# Side-chain swaps in a minibinder against a PTS EIIB domain

The target is a PTS EIIB type-4 domain-containing protein from Thermoanaerobacteraceae, and the sequence used may represent one domain of it. The binding site combines a loop rich in glycine and polar side chains with a neighbouring helix that presents hydrophobic residues among polar and acidic ones.

Target sequence: MGIIFWRVDGRLIHGQIAIAWARLLNVDEIAVISDEVVNDEFQKNLLELAVPPGVKLTVCSVKKAKKLIEKEYFKGKRTMVVFKYIKEAVQLVKEGINIPSLNIGGVYYSEGKTQYNKALSLDENDIKDLKFLKEKGVELFYQVAPMNEKEPLTKYVSL

The starting binder is a helical protein of 84 residues: MLKRIIKLYQRFAKKFRGRLDSDMLEVVNLALQAYSELEKDPKSKKARKLIDEAIKLVEKHMEKNYEFYGAFYDNLMKVKELTQ

Co-folded model of the target and the binder:
Amino acid sequence: MGIIFWRVDGRLIHGQIAIAWARLLNVDEIAVISDEVVNDEFQKNLLELAVPPGVKLTVCSVKKAKKLIEKEYFKGKRTMVVFKYIKEAVQLVKEGINIPSLNIGGVYYSEGKTQYNKALSLDENDIKDLKFLKEKGVELFYQVAPMNEKEPLTKYVSL
Amino acid sequence: MLKRIIKLYQRFAKKFRGRLDSDMLEVVNLALQAYSELEKDPKSKKARKLIDEAIKLVEKHMEKNYEFYGAFYDNLMKVKELTQ
Repeated sequence: MGIIFWRVDGRLIHGQIAIAWARLLNVDEIAVISDEVVNDEFQKNLLELAVPPGVKLTVCSVKKAKKLIEKEYFKGKRTMVVFKYIKEAVQLVKEGINIPSLNIGGVYYSEGKTQYNKALSLDENDIKDLKFLKEKGVELFYQVAPMNEKEPLTKYVSL
Repeated sequence: MLKRIIKLYQRFAKKFRGRLDSDMLEVVNLALQAYSELEKDPKSKKARKLIDEAIKLVEKHMEKNYEFYGAFYDNLMKVKELTQ
């Protein structure tokens, strides 16, 4: 109960992979936590088209997410959190929120990034952020889809 | 289910038409036409053909613009499954 799964996915919930996770975990709610997404009506409306029936969609800023967590908003629910970027997870941890384990599920290539695996492309800032999360005790694992093997992120990236 | 999806897609297209290129608009229109047909006739072969056309167009563009085309792909695949 509460937040049962924390994922970074640059594709958010699109393309059926995050939906497969939501079904496997029997979630009641998907919380998309991203300052970029919350301020983009186009992205928000696309998420609304994609969310499964019977699952609540919450889209909020990092600041709002901190408040919701501190007020125990997610208590009594099965919630999956999806960040668009690794930095958003870092922002929550810096605000004092405990993230026990973080699925690095999809960080996709763009100019300036190094590709470590099919869905794992990172730049210098991403590496810095991942080192911070590791230092804070966050378990970091790479697993794109539920059917994939869960792998420690350090299999691919020196942290 | 289909009535809700049709309304959502119509509102989306109306609100964001100026941000959609011709291929994006075609995906929306094919999906709307297919879903409206299925609402009238759940066994419509015309609707199945329209869904398949939409899926092909989505698959052609998904890698470049996953944010948009991925959202439509999810619903198209779900509705296709229901027609089988």

Binder helices 1 and 4 form most of the starting interface. Helix 1 lies against target E41, F42, N45 and L49, while helix 4 runs from the target's R11–G15 loop across to L46 and L49. All structures here are computed, and every gain, loss or lack of change in binding comes from calculation, not experiment. Each variant is compared with its parent, the best design up to that point.

## 1. Y9→V and F72→M

With Y9→V and F72→M together, computed binding goes down sharply. In the parent, these aromatic residues reach target L49 from helices 1 and 4, respectively. The variant cannot be placed reliably on the target. Losing both rings may leave the leucine poorly covered, but the effects of the swaps cannot be separated.

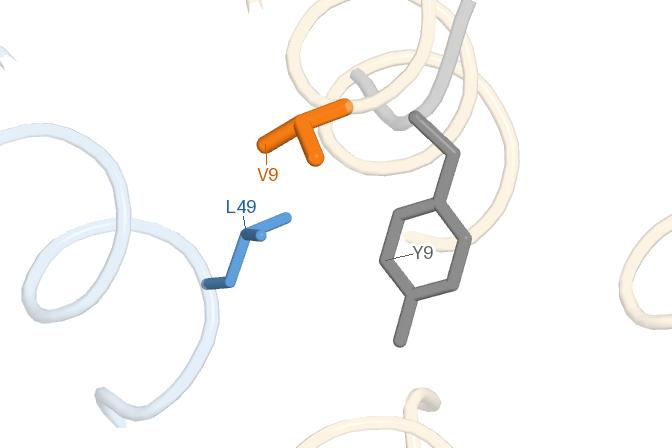
The Y9→V swap beside target L49, with the old side chain in gray, the new one in orange and target residues in blue. In every panel, a dashed line is a polar contact in that particular model; the text goes by what most predictions agree on, which may be fewer bonds.

## 2. Y66→R

Y66→R is predicted to impair binding severely. The tyrosine on binder helix 4 rests against target R11, H14 and G15, whereas the arginine variant has no dependable binding orientation. Arginine removes the aromatic ring and would bring positive charge close to R11, either of which could account for the loss.

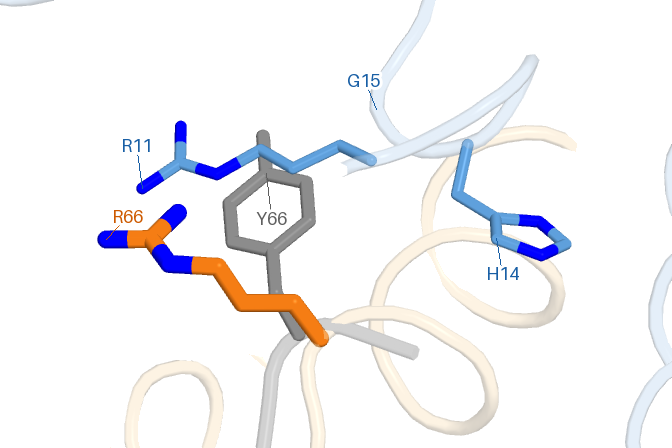
Y66→R near target R11, H14 and G15, with the variant superimposed on the parent's pose.

## 3. L20→M

After L20→M, predicted binding is essentially unchanged. The leucine, in the binder loop following helix 1, touches target F42, while methionine makes no lasting contact. This peripheral contact therefore seems to contribute little. The starting design remains the parent.

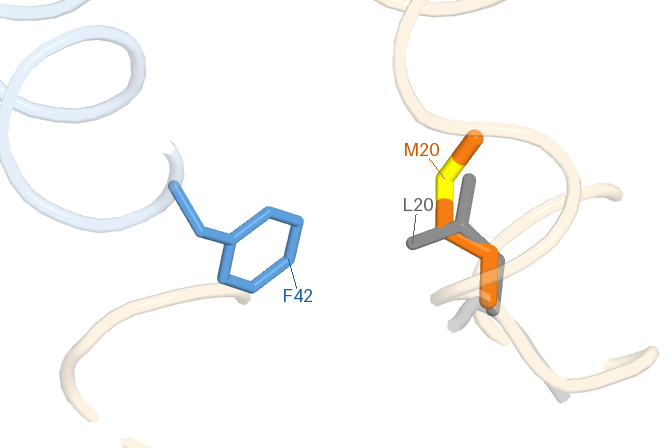
L20→M beside target F42.

## 4. Y66→F and F72→W

The variant carrying Y66→F and F72→W is expected to be a weaker binder. Both helix 4 positions keep their partners: F66 lies against target R11, H14 and G15, and W72 against L49. Elsewhere, binder K78 gains a hydrogen bond to the backbone of target V51, but binder K15 loses its salt bridge to E41. The missing hydroxyl or the larger ring may shift the fit, although neither is tested alone.

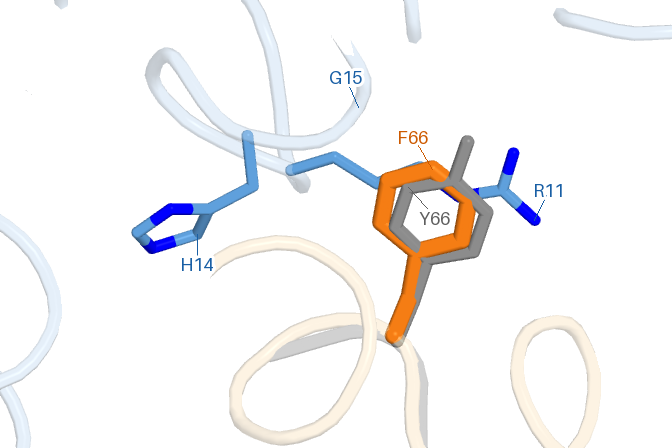
Y66→F against target R11, H14 and G15.

## 5. A54→I

Predicted binding is greatly reduced by A54→I. The alanine sits on binder helix 3 without any persistent target contact, yet the variant has no reliably modelled pose. Interface contacts do not explain this. One possibility is that the larger, branched side chain disturbs the packing of the binder's own helices.

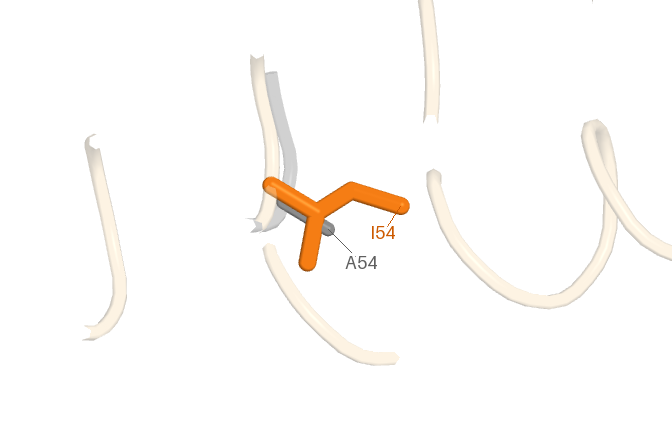
A54→I, with the variant superimposed on the parent's pose and no target residue near enough to draw.

## 6. R19→E and F72→R

Combining R19→E with F72→R sends computed binding down steeply. In the parent, R19 on helix 1 leans on target F42, and F72 meets L49. The variant's placement is too uncertain to assign new contacts. Glutamate might be repelled by the acidic residues near F42, and arginine might be ill suited to the leucine surface, but either swap could be responsible.

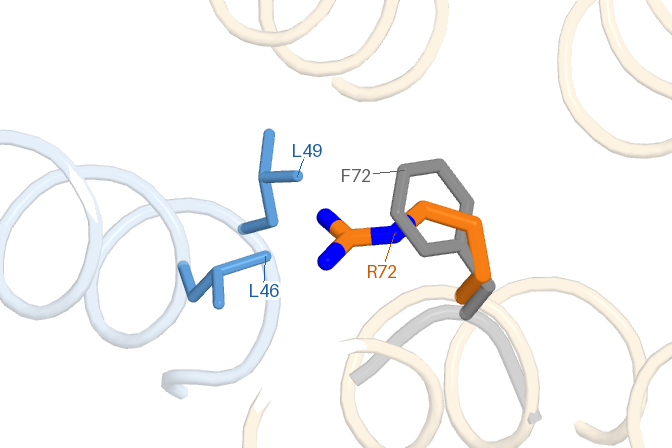
F72→R near target L46 and L49, with the variant superimposed on the parent's pose.

## 7. Y9→R

On its own, Y9→R leaves predicted binding much reduced. Arginine still reaches target L49 from helix 1, but binder F72 loses that residue, binder E67 leaves target Q43, and the salt bridge from binder K15 to E41 disappears. Merely touching L49 appears insufficient. A rigid aromatic ring probably seats the binder better than a flexible, charged chain.

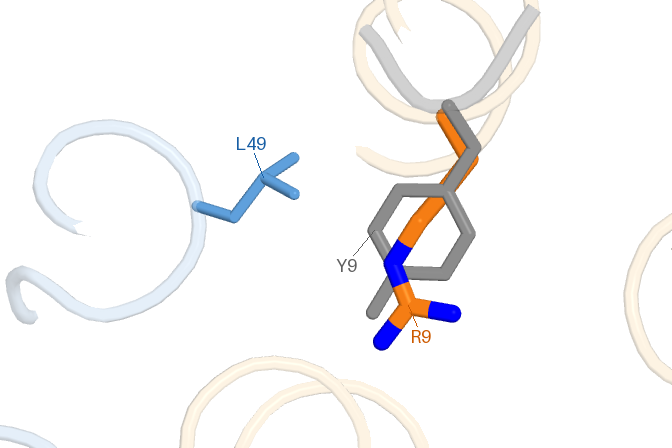
Y9→R beside target L49.

## 8. F16→W and E67→L

Together, F16→W and E67→L are predicted to improve binding. On helix 1, tryptophan retains the phenylalanine's contacts with target E41, F42 and N45, and adds a hydrogen bond to N45, which its ring NH makes possible. On helix 4, leucine gives up the glutamate's salt bridge with target K84, keeps Q43, and gains packing against R11, L12 and H14.

Nonpolar contact with the loop may be worth more than the charge pair, although the credit cannot be divided between the swaps. Both are carried forward in the new parent.

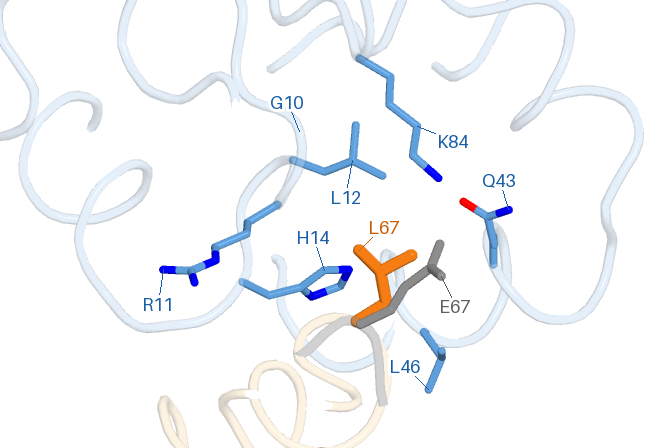
E67→L among target R11, L12, H14, Q43 and K84.

## 9. F12→L and F68→R

With F12→L and F68→R, the design is expected to be a far weaker binder. F12 on helix 1 spans target F42, N45, L46 and L49, but leucine reaches only F42 and L46. On helix 4, position 68 exchanges contact with L46 for F42. Binder W16 also loses its hydrogen bond to N45, and a new salt bridge from binder R19 to target D40 does not compensate. Reduced cover and added charge at this hydrophobic patch are both plausible causes.

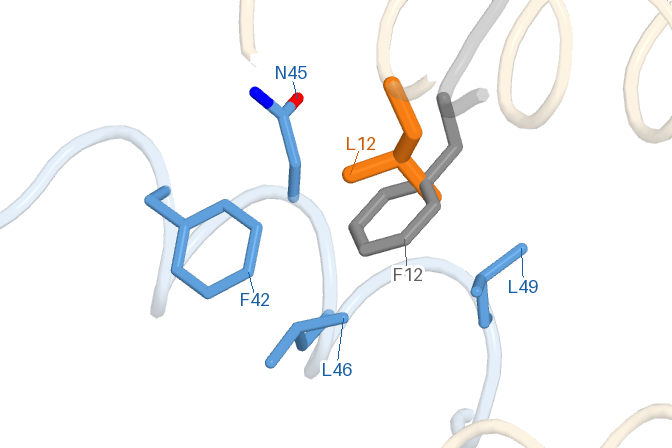
F12→L against target F42, N45, L46 and L49.

## 10. D74→N

Computed binding goes up with D74→N. The aspartate on helix 4 hydrogen-bonds to the backbone of target G15 and Q16. Asparagine keeps the G15 bond and the packing against G15 and I19, while losing the Q16 contacts. Nearby, the backbone of binder L67 gains a hydrogen bond to target H14.

A neutral amide probably costs less to bury than a carboxylate of similar size, and it can donate hydrogen bonds as well as accept them. This variant becomes the parent.

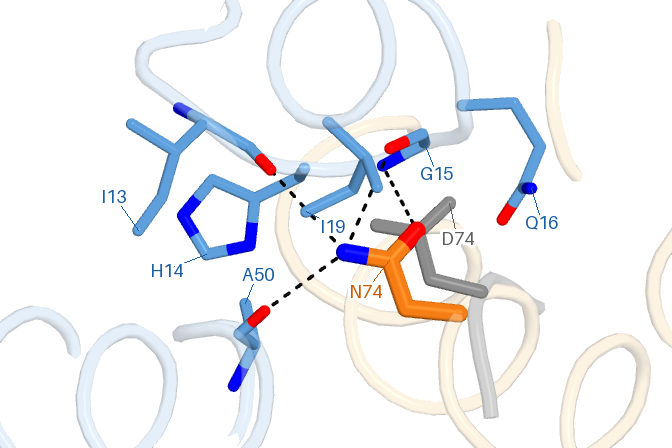
D74→N beside target G15, Q16 and I19.

## 11. Y73→R

The swap Y73→R is predicted to impair binding. Both side chains reach target Q16 from helix 4, but in the variant binder Y66 loses H14 and G15, and binder F68 loses L46. Binder N74 and K78 gain contacts with target A50 and L49, respectively. This redistribution suggests that the tyrosine helps keep the early part of helix 4 against the target loop.

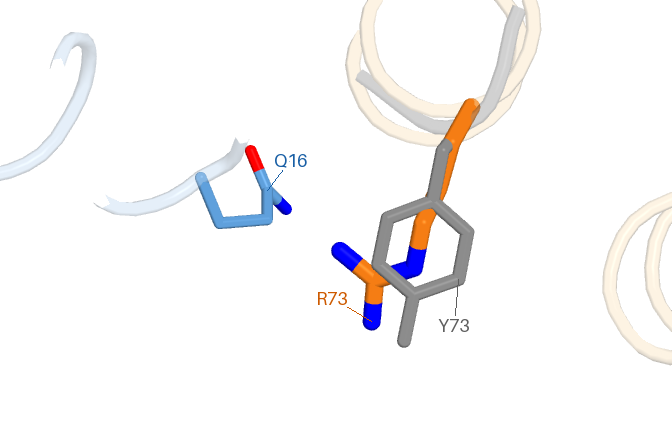
Y73→R beside target Q16.

## 12. L20→Y and N74→A

Predicted binding is strongly reduced when L20→Y accompanies N74→A. The loop tyrosine fails to keep the leucine's contact with target F42. Alanine touches target G15 and A50 but lacks the asparagine's hydrogen bond to G15, and binder N75 loses its bond to the L49 backbone. Because L20→M shed the F42 contact at little cost, the missing amide is the likelier cause, though the bulkier tyrosine could also interfere.

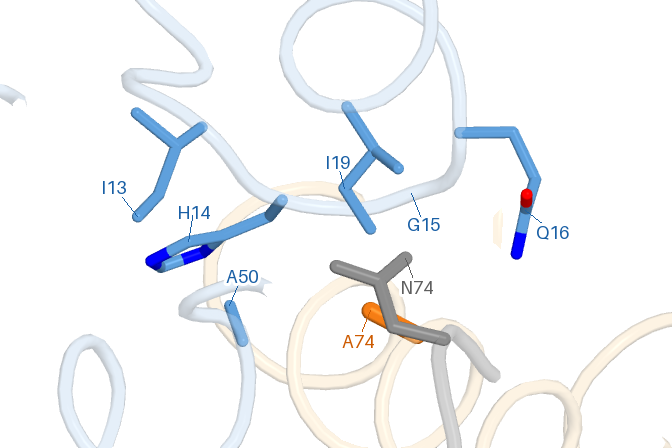
N74→A near target G15, I19 and A50.

## 13. R19→N and Y73→R

Computed binding goes down for the pair R19→N and Y73→R. The shorter asparagine on helix 1 no longer holds target F42, while R73 stays against Q16. Binder Y66 again loses H14 and G15, and the backbone hydrogen bond between binder G70 and target G15 breaks. Y73→R is unfavorable alone, so this variant says little about position 19.

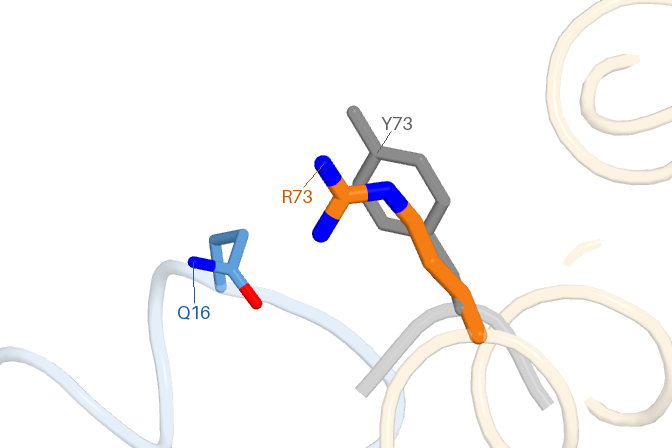
Y73→R beside target Q16, in the variant that also carries R19→N.

## 14. Y9→H and G70→L

Y9→H with G70→L is expected to give a much weaker binder. Histidine only grazes target L49, which the tyrosine packs against. On helix 4, leucine contacts target R11 and H14 in place of the glycine's backbone bond to G15. Binder Y66 loses H14 and G15, and binder L67 loses its bond to H14. The added side chain may wedge the helix away from the loop, but poorer cover of L49 could also contribute.

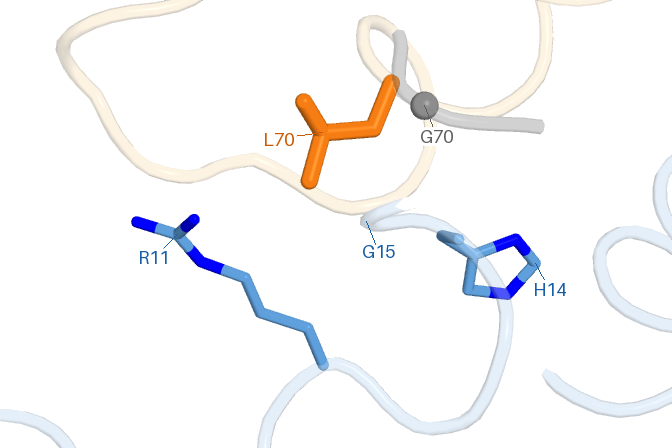
G70→L against target R11, H14 and G15.

## 15. F12→Y

Adding a hydroxyl through F12→Y makes computed binding go down. Tyrosine forms hydrogen bonds to the backbone of target F42 and L46, but gives up the phenylalanine's packing on L49. Binder W16 and N75 lose their bonds to N45 and L49, and binder F68 leaves L46. Accommodating the hydroxyl seems to displace a better arrangement, so extra hydrogen bonds need not bring a net gain.

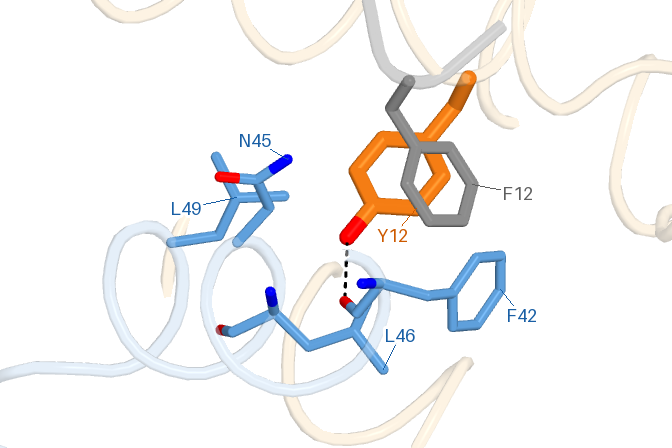
F12→Y among target F42, N45, L46 and L49, with the parent binder superimposed on the new pose.

## 16. M1→E and F72→Q

With M1→E and F72→Q, predicted binding is improved. The terminal methionine has no stable target contact, and glutamate just brushes P53. Glutamine replaces the phenylalanine's packing on target L49 with slight contact to L46 and L49. Binder N74 gains a hydrogen bond to target Q16 and contact with A50, and binder L8 meets E48, while binder N75 loses its bond to L49.

The swapped residues' own contacts do not explain the gain. A smaller residue at 72 might let helix 4 settle differently, but neither swap is isolated. Both are kept.

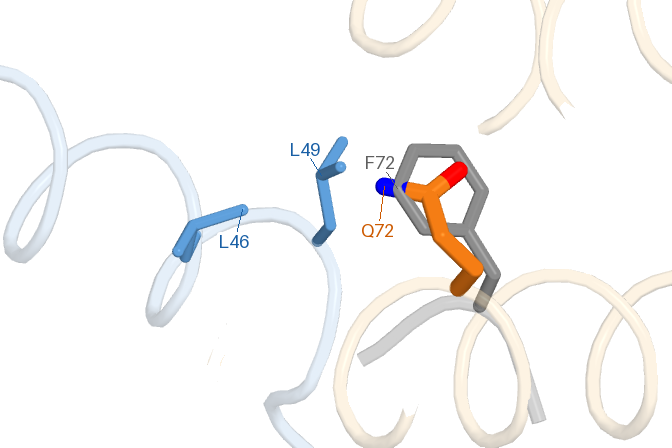
F72→Q near target L46 and L49.

## The resulting design and the target's preferences

The last variant is the best overall. It carries M1→E, F16→W, E67→L, F72→Q and D74→N, has a confidently modelled interface, and is predicted to bind far better than the starting design.

Final sequence: ELKRIIKLYQRFAKKWRGRLDSDMLEVVNLALQAYSELEKDPKSKKARKLIDEAIKLVEKHMEKNYLFYGAQYNNLMKVKELTQ

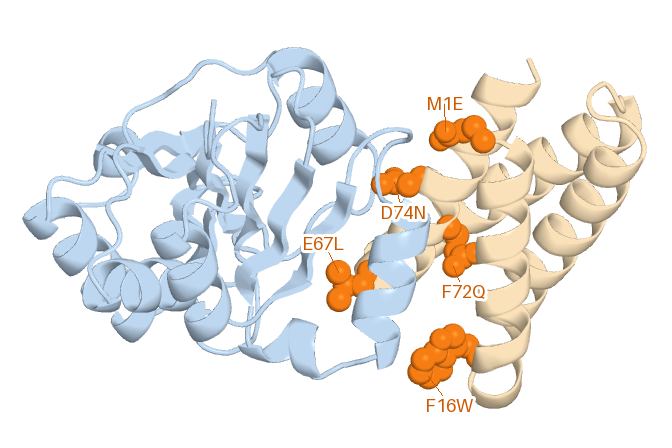
The final complex, with the target in pale blue, the binder in pale orange and side chains that differ from the start as orange spheres.

Over target F42, N45, L46 and L49, the predictions favor aromatic side chains from binder helix 1: tyrosine at 9, phenylalanine at 12, and tryptophan at 16, where it can bond to N45. Along the target loop, they favor tyrosines at binder positions 66 and 73, leucine at 67, a close approach at G70, and a neutral amide at 74. In the final model, N74 bonds to target Q16 and to the backbone of I13, G15 and A50. Support for W16, L67 and G70 comes only from paired swaps. Salt bridges line the edges, joining binder K15, E63 and E81 to target E41, R11 and R23, respectively.

Binder position 20 tolerates methionine, and position 72 need not be aromatic, at least alongside E1. The predictions disfavor arginine at 9, 66 or 73, a hydroxyl on the ring at 12, and isoleucine at 54, even though that position lies away from the interface.